Shaping a nanobody against histidinol phosphate phosphatase

The starting design is a nanobody of 120 residues, modelled against a histidinol phosphate phosphatase from Chloroflexota. It sits across a patch of helices, strands and loops, using its three binding loops (the CDRs) and part of its framework. All structures and binding effects here are computed estimates that experiments would have to confirm.

Target sequence, possibly one domain of the enzyme: MDEGRRAHVSAVSDLKDAVLLTSELNTLAHYGRAEAWQRLVDATCIQRTWGDAYGYALVATGRAEIMVDPITEVWDCDPLPVTLEEAGGTFTDWRGRPTIYGGEAIATNGMLFEQVMGLVAGTRRAGQRGQTGL

Starting nanobody: QVQLQESGGGLVQAGGSLRLSCAASGSDDEIVSMGWYRQAPGKEREQVAGILSSGKAYYADSVKGRFTISRDNDTVYLQMNSLKPEDTAVYYCAALVYIDDEYGRNYKYWGQGTQVTVSS

Folding the sequences together gives this model.
Amino acid sequence: MDEGRRAHVSAVSDLKDAVLLTSELNTLAHYGRAEAWQRLVDATCIQRTWGDAYGYALVATGRAEIMVDPITEVWDCDPLPVTLEEAGGTFTDWRGRPTIYGGEAIATNGMLFEQVMGLVAGTRRAGQRGQTGL
Amino acid sequence: QVQLQESGGGLVQAGGSLRLSCAASGSDDEIVSMGWYRQAPGKEREQVAGILSSGKAYYADSVKGRFTISRDNDTVYLQMNSLKPEDTAVYYCAALVYIDDEYGRNYKYWGQGTQVTVSS
Repeated sequence: MDEGRRAHVSAVSDLKDAVLLTSELNTLAHYGRAEAWQRLVDATCIQRTWGDAYGYALVATGRAEIMVDPITEVWDCDPLPVTLEEAGGTFTDWRGRPTIYGGEAIATNGMLFEQVMGLVAGTRRAGQRGQTGL
Repeated sequence: QVQLQESGGGLVQAGGSLRLSCAASGSDDEIVSMGWYRQAPGKEREQVAGILSSGKAYYADSVKGRFTISRDNDTVYLQMNSLKPEDTAVYYCAALVYIDDEYGRNYKYWGQGTQVTVSS
């Protein structure tokens, strides 16, 4: 059905079939998320980098399934919850809270949300890797 | 330590409706999401619907337009309309709970399941 250009997420429901995105690979290690990223890589089919709002638009339009960023600014996130939720997906921090104020973000197609949360849990965030006492 | 109590399953003819409910209790921890999964004989368990603490719902394509998930505090409901024989399965309530322990982990808790049987 041709309902104009309304975005919708993909129907992928198994991580093994998912396209995983992030903005920049170096930030994952820098902010203490390298292990979570590797678990996501091992579980998903394709991984790509697409910066900033473009990666989230790919999820909202069903071109990819998961976008993760270990560091975000509030002003970059302002439109994303509405965009993702109207497309049928989710926008949360890495604890699964639907907020733009978390300083980090995950978007999914919805059906993969709980699987993604299971793989990113238990990882250190940026400030926590500073056990060296900076 | 979250306990999930399901109700509402049963036998129904194709085209009929059922409403499942599931109440979560037993913990002060944050429930990140709640949802419904199903497992037909010989198949893997699959999620049919989920709902975030904000009330945002998401659905498997196979049930969109027929099933509606809703949430009232720590009770989740699944209204199942226009049921088909293919919907026959054990339906499980699930809750994803954040435990603020040393590592900050999410734990998934399951109900015992309730049988839904759709006859033709």

Numbering runs sequentially along each chain, without an antibody scheme. The nanobody's CDR1 reaches the target's R95, R97, F113 and E114, while CDR2 lies over E85, T90, P98, G110, M111 and F113. CDR3 touches the target's R95 and runs from E114 toward G122. Every replacement is made in the nanobody, and each candidate is built on and compared with the baseline, the best design so far.

The first candidate is N106G, in CDR3, where the asparagine rests against the target's A121. It is a far poorer predicted binder, and no reliable bound arrangement emerges. Glycine removes the side chain and frees the backbone, so the loop may lose both a contact and its shape.

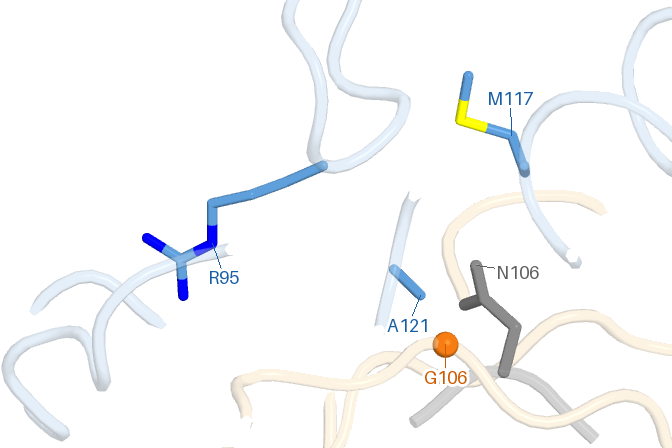
N106G near the target's R95, M117 and A121, with the old side chain gray, the new one orange and target residues blue, as in all close-ups. Only one of the repeated predictions is pictured each time, with dashes for its possible hydrogen bonds; the text goes by what most predictions agree on, which may be fewer bonds.

Y58H changes a CDR2 tyrosine that lies against the target's T90, G110 and M111. This candidate is expected to be a much weaker binder, and its position on the target becomes uncertain. Histidine's smaller, more polar ring probably covers this patch less well.

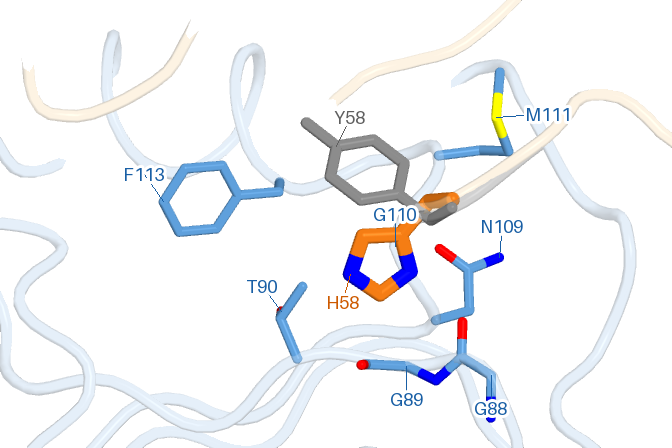
Y58H laid onto the earlier design's pose, with target residues including T90, G110, M111 and F113.

Next come M34R in CDR1 and A57P in CDR2 together, replacing residues that have no consistent contact with the target. The pair gives a better predicted binder and becomes the baseline. The new R34 only grazes the target's E114, and P57 makes no lasting contact. Elsewhere, the nanobody's Y58 gains contact with the target's F113, while its E30 loses a salt bridge to R97. Proline might stiffen CDR2 and arginine might suit the nearby negative charge, but neither can be credited separately.

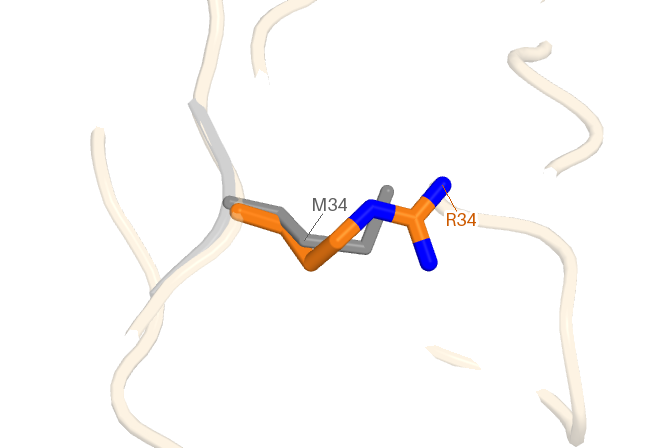
M34R, with no target residue close enough to be drawn.

S53W and Y58W put two tryptophans into CDR2. The serine just brushes the target's P98, and the tyrosine now lies over T90, G110 and F113. The result is a far poorer predicted binder with no dependable placement. Added bulk may be the trouble, though this candidate cannot show at which position.

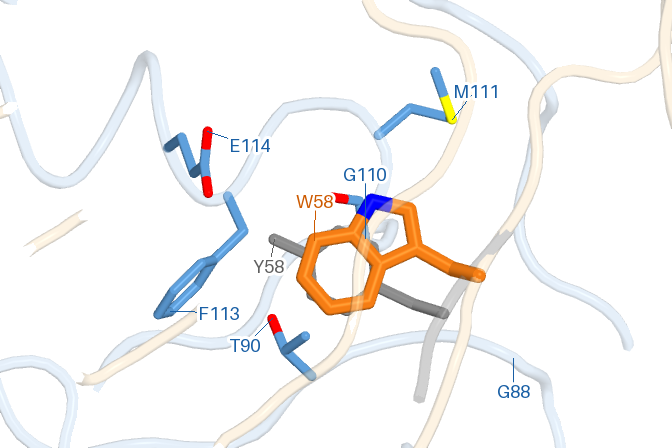
Y58W beside target residues including T90, G110, M111 and F113.

G104W replaces a CDR3 glycine whose backbone hydrogen bonds to the backbone of the target's G122. A weaker binder is expected. That bond survives, and the tryptophan adds contact with the target's R95 and R124. Around it, however, the nanobody's E30 switches its salt bridge from R95 to R97, Y98 gains a hydrogen bond to R95, and V32 leaves F113. The rearrangement seems to cost more than the new contacts return.

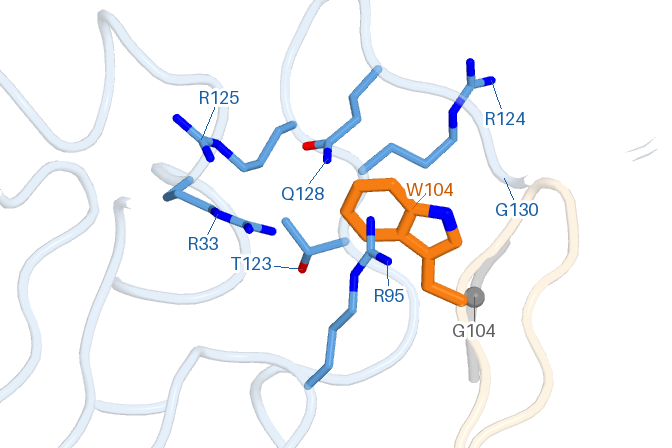
G104W among target residues including R95, T123, R124 and R125.

S53I changes the CDR2 serine at the edge of the target's P98. This is a much poorer predicted binder. Isoleucine makes fuller contact with the proline, but the nanobody's E30 loses its salt bridge to R95. Both larger residues tried at position 53 appear in much poorer candidates, suggesting that the loop needs something small or polar here.

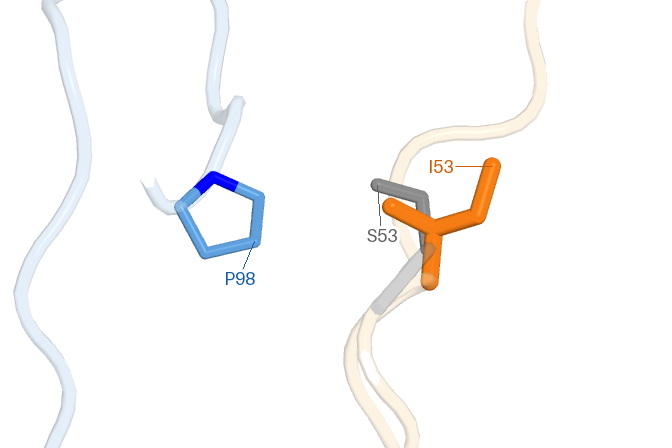
S53I next to the target's P98.

Y58W now appears alone, replacing the tyrosine over the target's T90, G110 and F113. The candidate is expected to be a stronger binder and is carried forward. Tryptophan keeps those contacts, reaches M111 and hydrogen bonds to the backbone of G110. The nanobody's E30 also regains its bridge to R97, although L52 loses touch with P98. A broad ring with a hydrogen bond donor seems well suited to a patch that mixes nonpolar side chains with exposed backbone. This also points to S53W as the likely problem in the double tryptophan candidate.

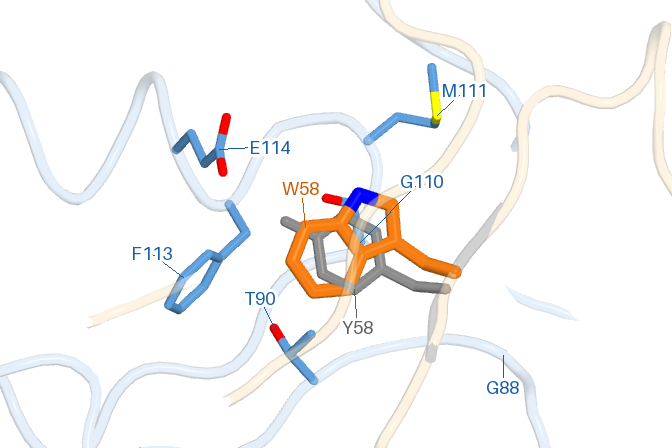
Y58W with the target's G88, T90, G110, M111, F113 and E114.

In CDR3, L96H replaces a leucine nestled against the target's E114 and M117. The prediction is for a much weaker binder, without a trustworthy bound structure. Leucine probably fits the methionine and the carbon stem of the glutamate in a way that a flat, polar ring cannot.

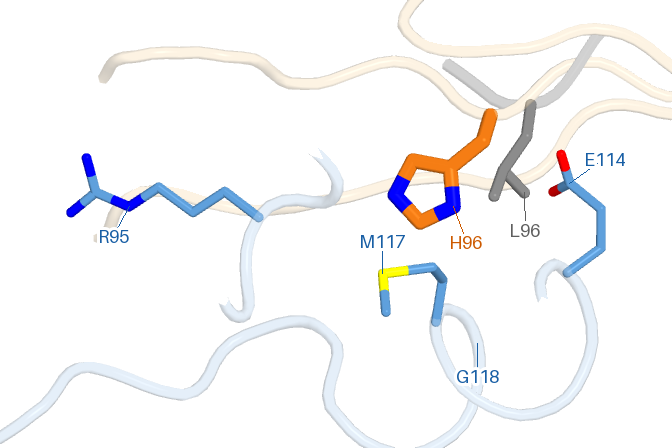
L96H near the target's R95, E114, M117 and G118.

K56N shortens a CDR2 lysine that leans on the target's E85. It yields a better predicted binder, which takes over as the baseline. Asparagine stays against E85 and adds a hydrogen bond to the backbone of the target's G89. Lysine looks like the natural partner for glutamate, but it formed no salt bridge here, and a short polar side chain may simply fit more comfortably.

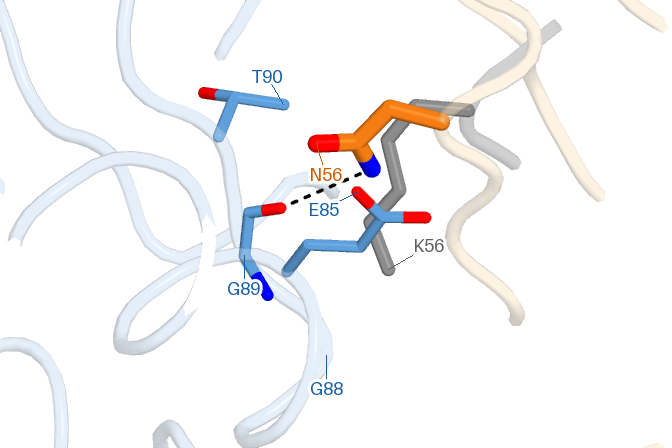
K56N beside the target's E85, G88, G89 and T90.

S33D alters a CDR1 serine that touches the target's F113 and hydrogen bonds to E114. This candidate is a far poorer predicted binder, and where it would sit is unclear. The likely cause is a negative charge placed beside the glutamate, in place of a hydroxyl that could donate a hydrogen bond.

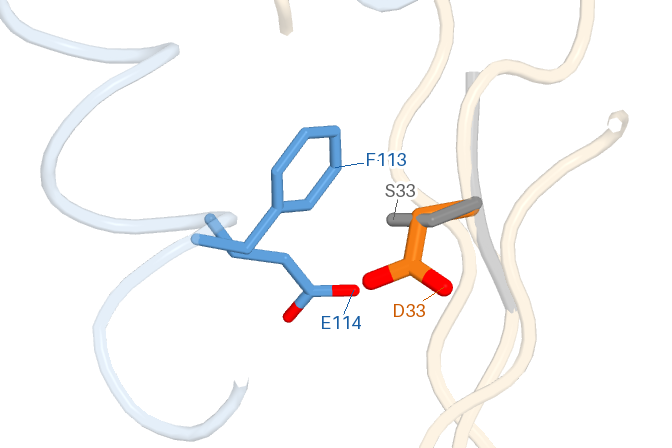
S33D laid onto the earlier design's pose, with the target's F113 and E114.

Another candidate combines N56K with D100G. The CDR2 asparagine contacts the target's E85 and G89, while the CDR3 aspartate only skims R125. Together they are expected to make a weaker binder. Lysine touches E85 and hydrogen bonds to its backbone but lacks the bond to G89, and glycine has no persistent contact. Undoing K56N plausibly explains some of the decline, leaving the share of D100G unknown.

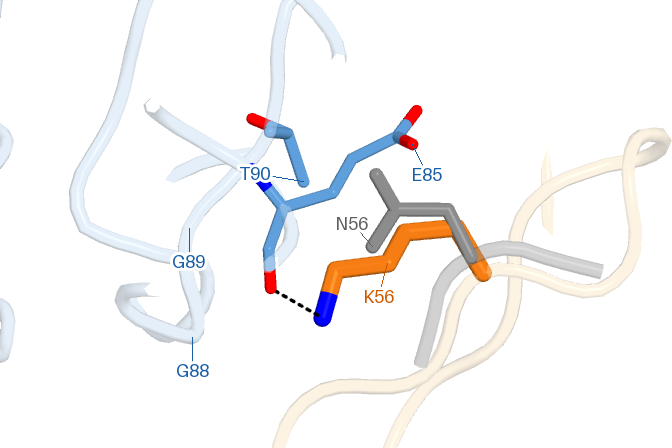
N56K with the target's E85, G88, G89 and T90.

K108I replaces a CDR3 lysine that lies along the target's E114 and forms a salt bridge with it. The outcome is a poorer predicted binder. Isoleucine hardly reaches E114, and new backbone hydrogen bonds from the nanobody's D101 and E102 to the target's R124 do not compensate. The charge pairing appears to matter here.

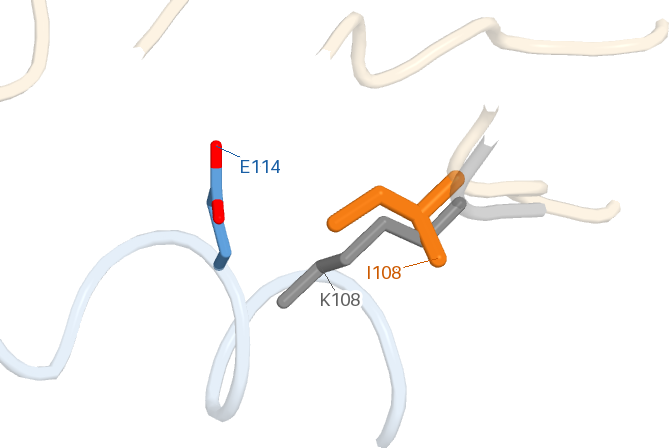
K108I near the target's E114.

With S54R, the change falls on a CDR2 serine set against the target's P98. This one is expected to be a weaker binder. Despite its length, arginine makes only glancing contact with P98, while the nanobody's D101 picks up a backbone hydrogen bond to the target's R124. A compact residue probably sits more snugly against the proline.

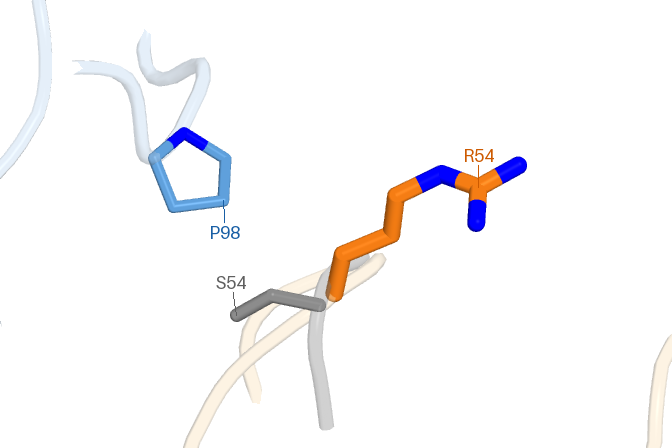
S54R next to the target's P98.

E30P removes the CDR1 glutamate that forms salt bridges with the target's R95 and R97. Predicted binding is about the same, and the baseline stays. Proline has no sustained contact with the target, so the contacts alone do not explain the tie. The bridges may be worth little, or a stiffer loop may offset their loss.

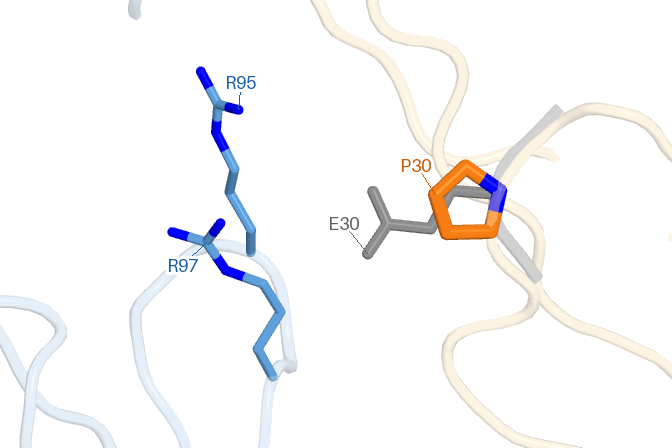
E30P with the target's R95 and R97.

N56Y and E102R arrive together. The CDR2 asparagine touches the target's E85 and bonds to G89, and the CDR3 glutamate has a backbone hydrogen bond to R125. The combination is a poorer predicted binder. Tyrosine keeps only the E85 contact, and arginine loses the R125 bond and just brushes R124. Bulk at position 56 or a positive charge near the target's arginines could be responsible, and the two cannot be separated.

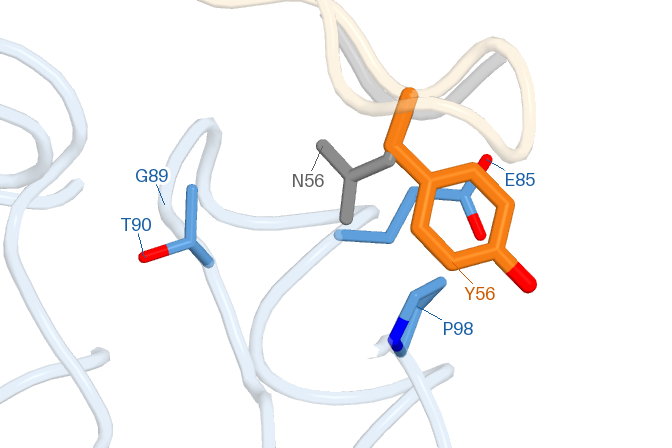
N56Y near the target's E85, G89, T90 and P98.

N56R puts a long, positive side chain in place of the asparagine that meets the target's E85 and G89. It is expected to be a weaker binder. Arginine does form a salt bridge with E85, but the G89 bond disappears and the nanobody's L52 loses contact with the target's T92. As with lysine, length may be a liability that charge does not repay.

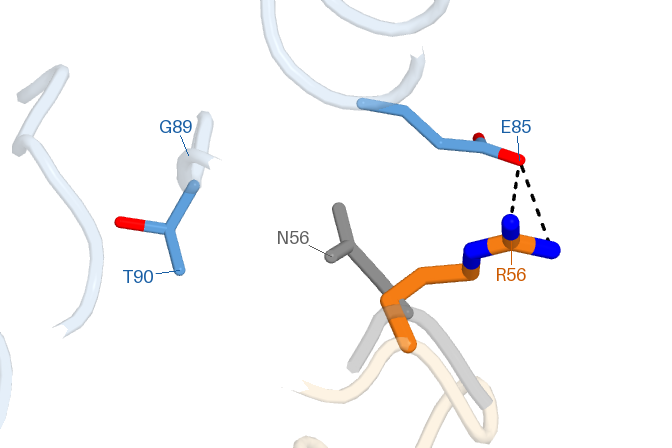
N56R beside the target's E85, G89 and T90.

N56S trims that same asparagine, with its contacts to the target's E85 and G89, down to serine. The candidate is about as good a predicted binder as the baseline, which is kept. Serine touches E85 and hydrogen bonds to it instead of G89. The position therefore seems to suit a small, neutral hydrogen bonder, with either partner acceptable.

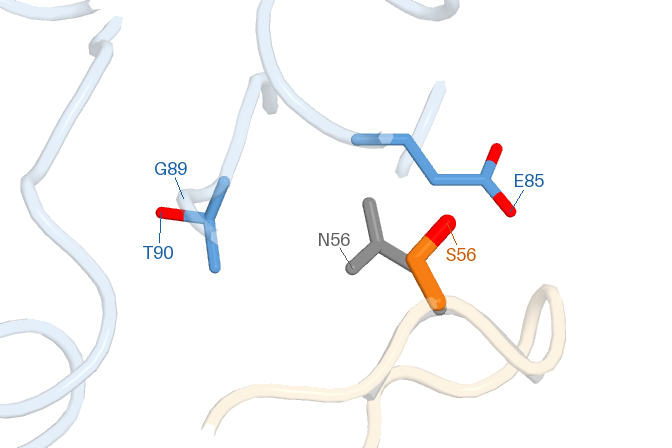
N56S with the target's E85, G89 and T90.

The best design overall carries M34R, K56N, A57P and Y58W. It is a far better predicted binder than the starting nanobody, and its interface is modelled with confidence.

Final nanobody: QVQLQESGGGLVQAGGSLRLSCAASGSDDEIVSRGWYRQAPGKEREQVAGILSSGNPWYADSVKGRFTISRDNDTVYLQMNSLKPEDTAVYYCAALVYIDDEYGRNYKYWGQGTQVTVSS

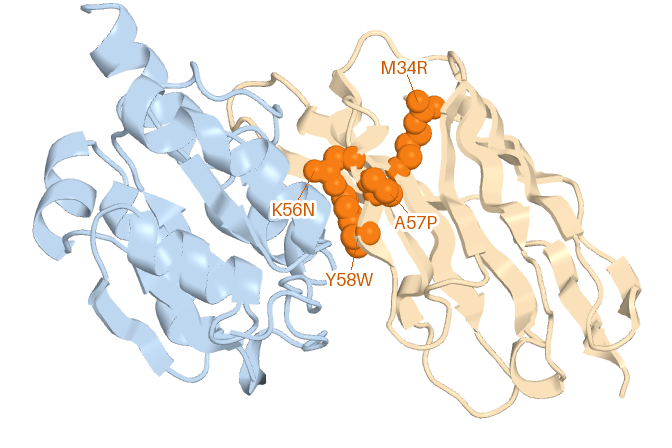
The whole final complex, with the target pale blue, the nanobody pale orange and the side chains that differ from the start as orange spheres.

The predictions favor a binder that covers the target's T90, G110, M111 and F113 with a large aromatic side chain at position 58, tryptophan being the best of those tried. Around the target's E114, they favor a neutral hydrogen bond donor at binder position 33, a positive charge at 108 and a nonpolar leucine at 96, which also meets M117. Position 56 does best with asparagine or serine beside the target's E85 and G89. In CDR3, G104 and N106 are worth keeping against the target's G122 and A121. R34 and P57 are supported only as a pair, and the glutamate at 30 can give way to proline with little predicted change.

The predictions disfavor larger residues at binder positions 53, 54 and 104, long positive side chains at 56, histidine at 58 or 96, and a negative charge facing the target's E114. On this surface, an added contact or salt bridge is often outweighed, apparently when the side chain that makes it disturbs its neighbors.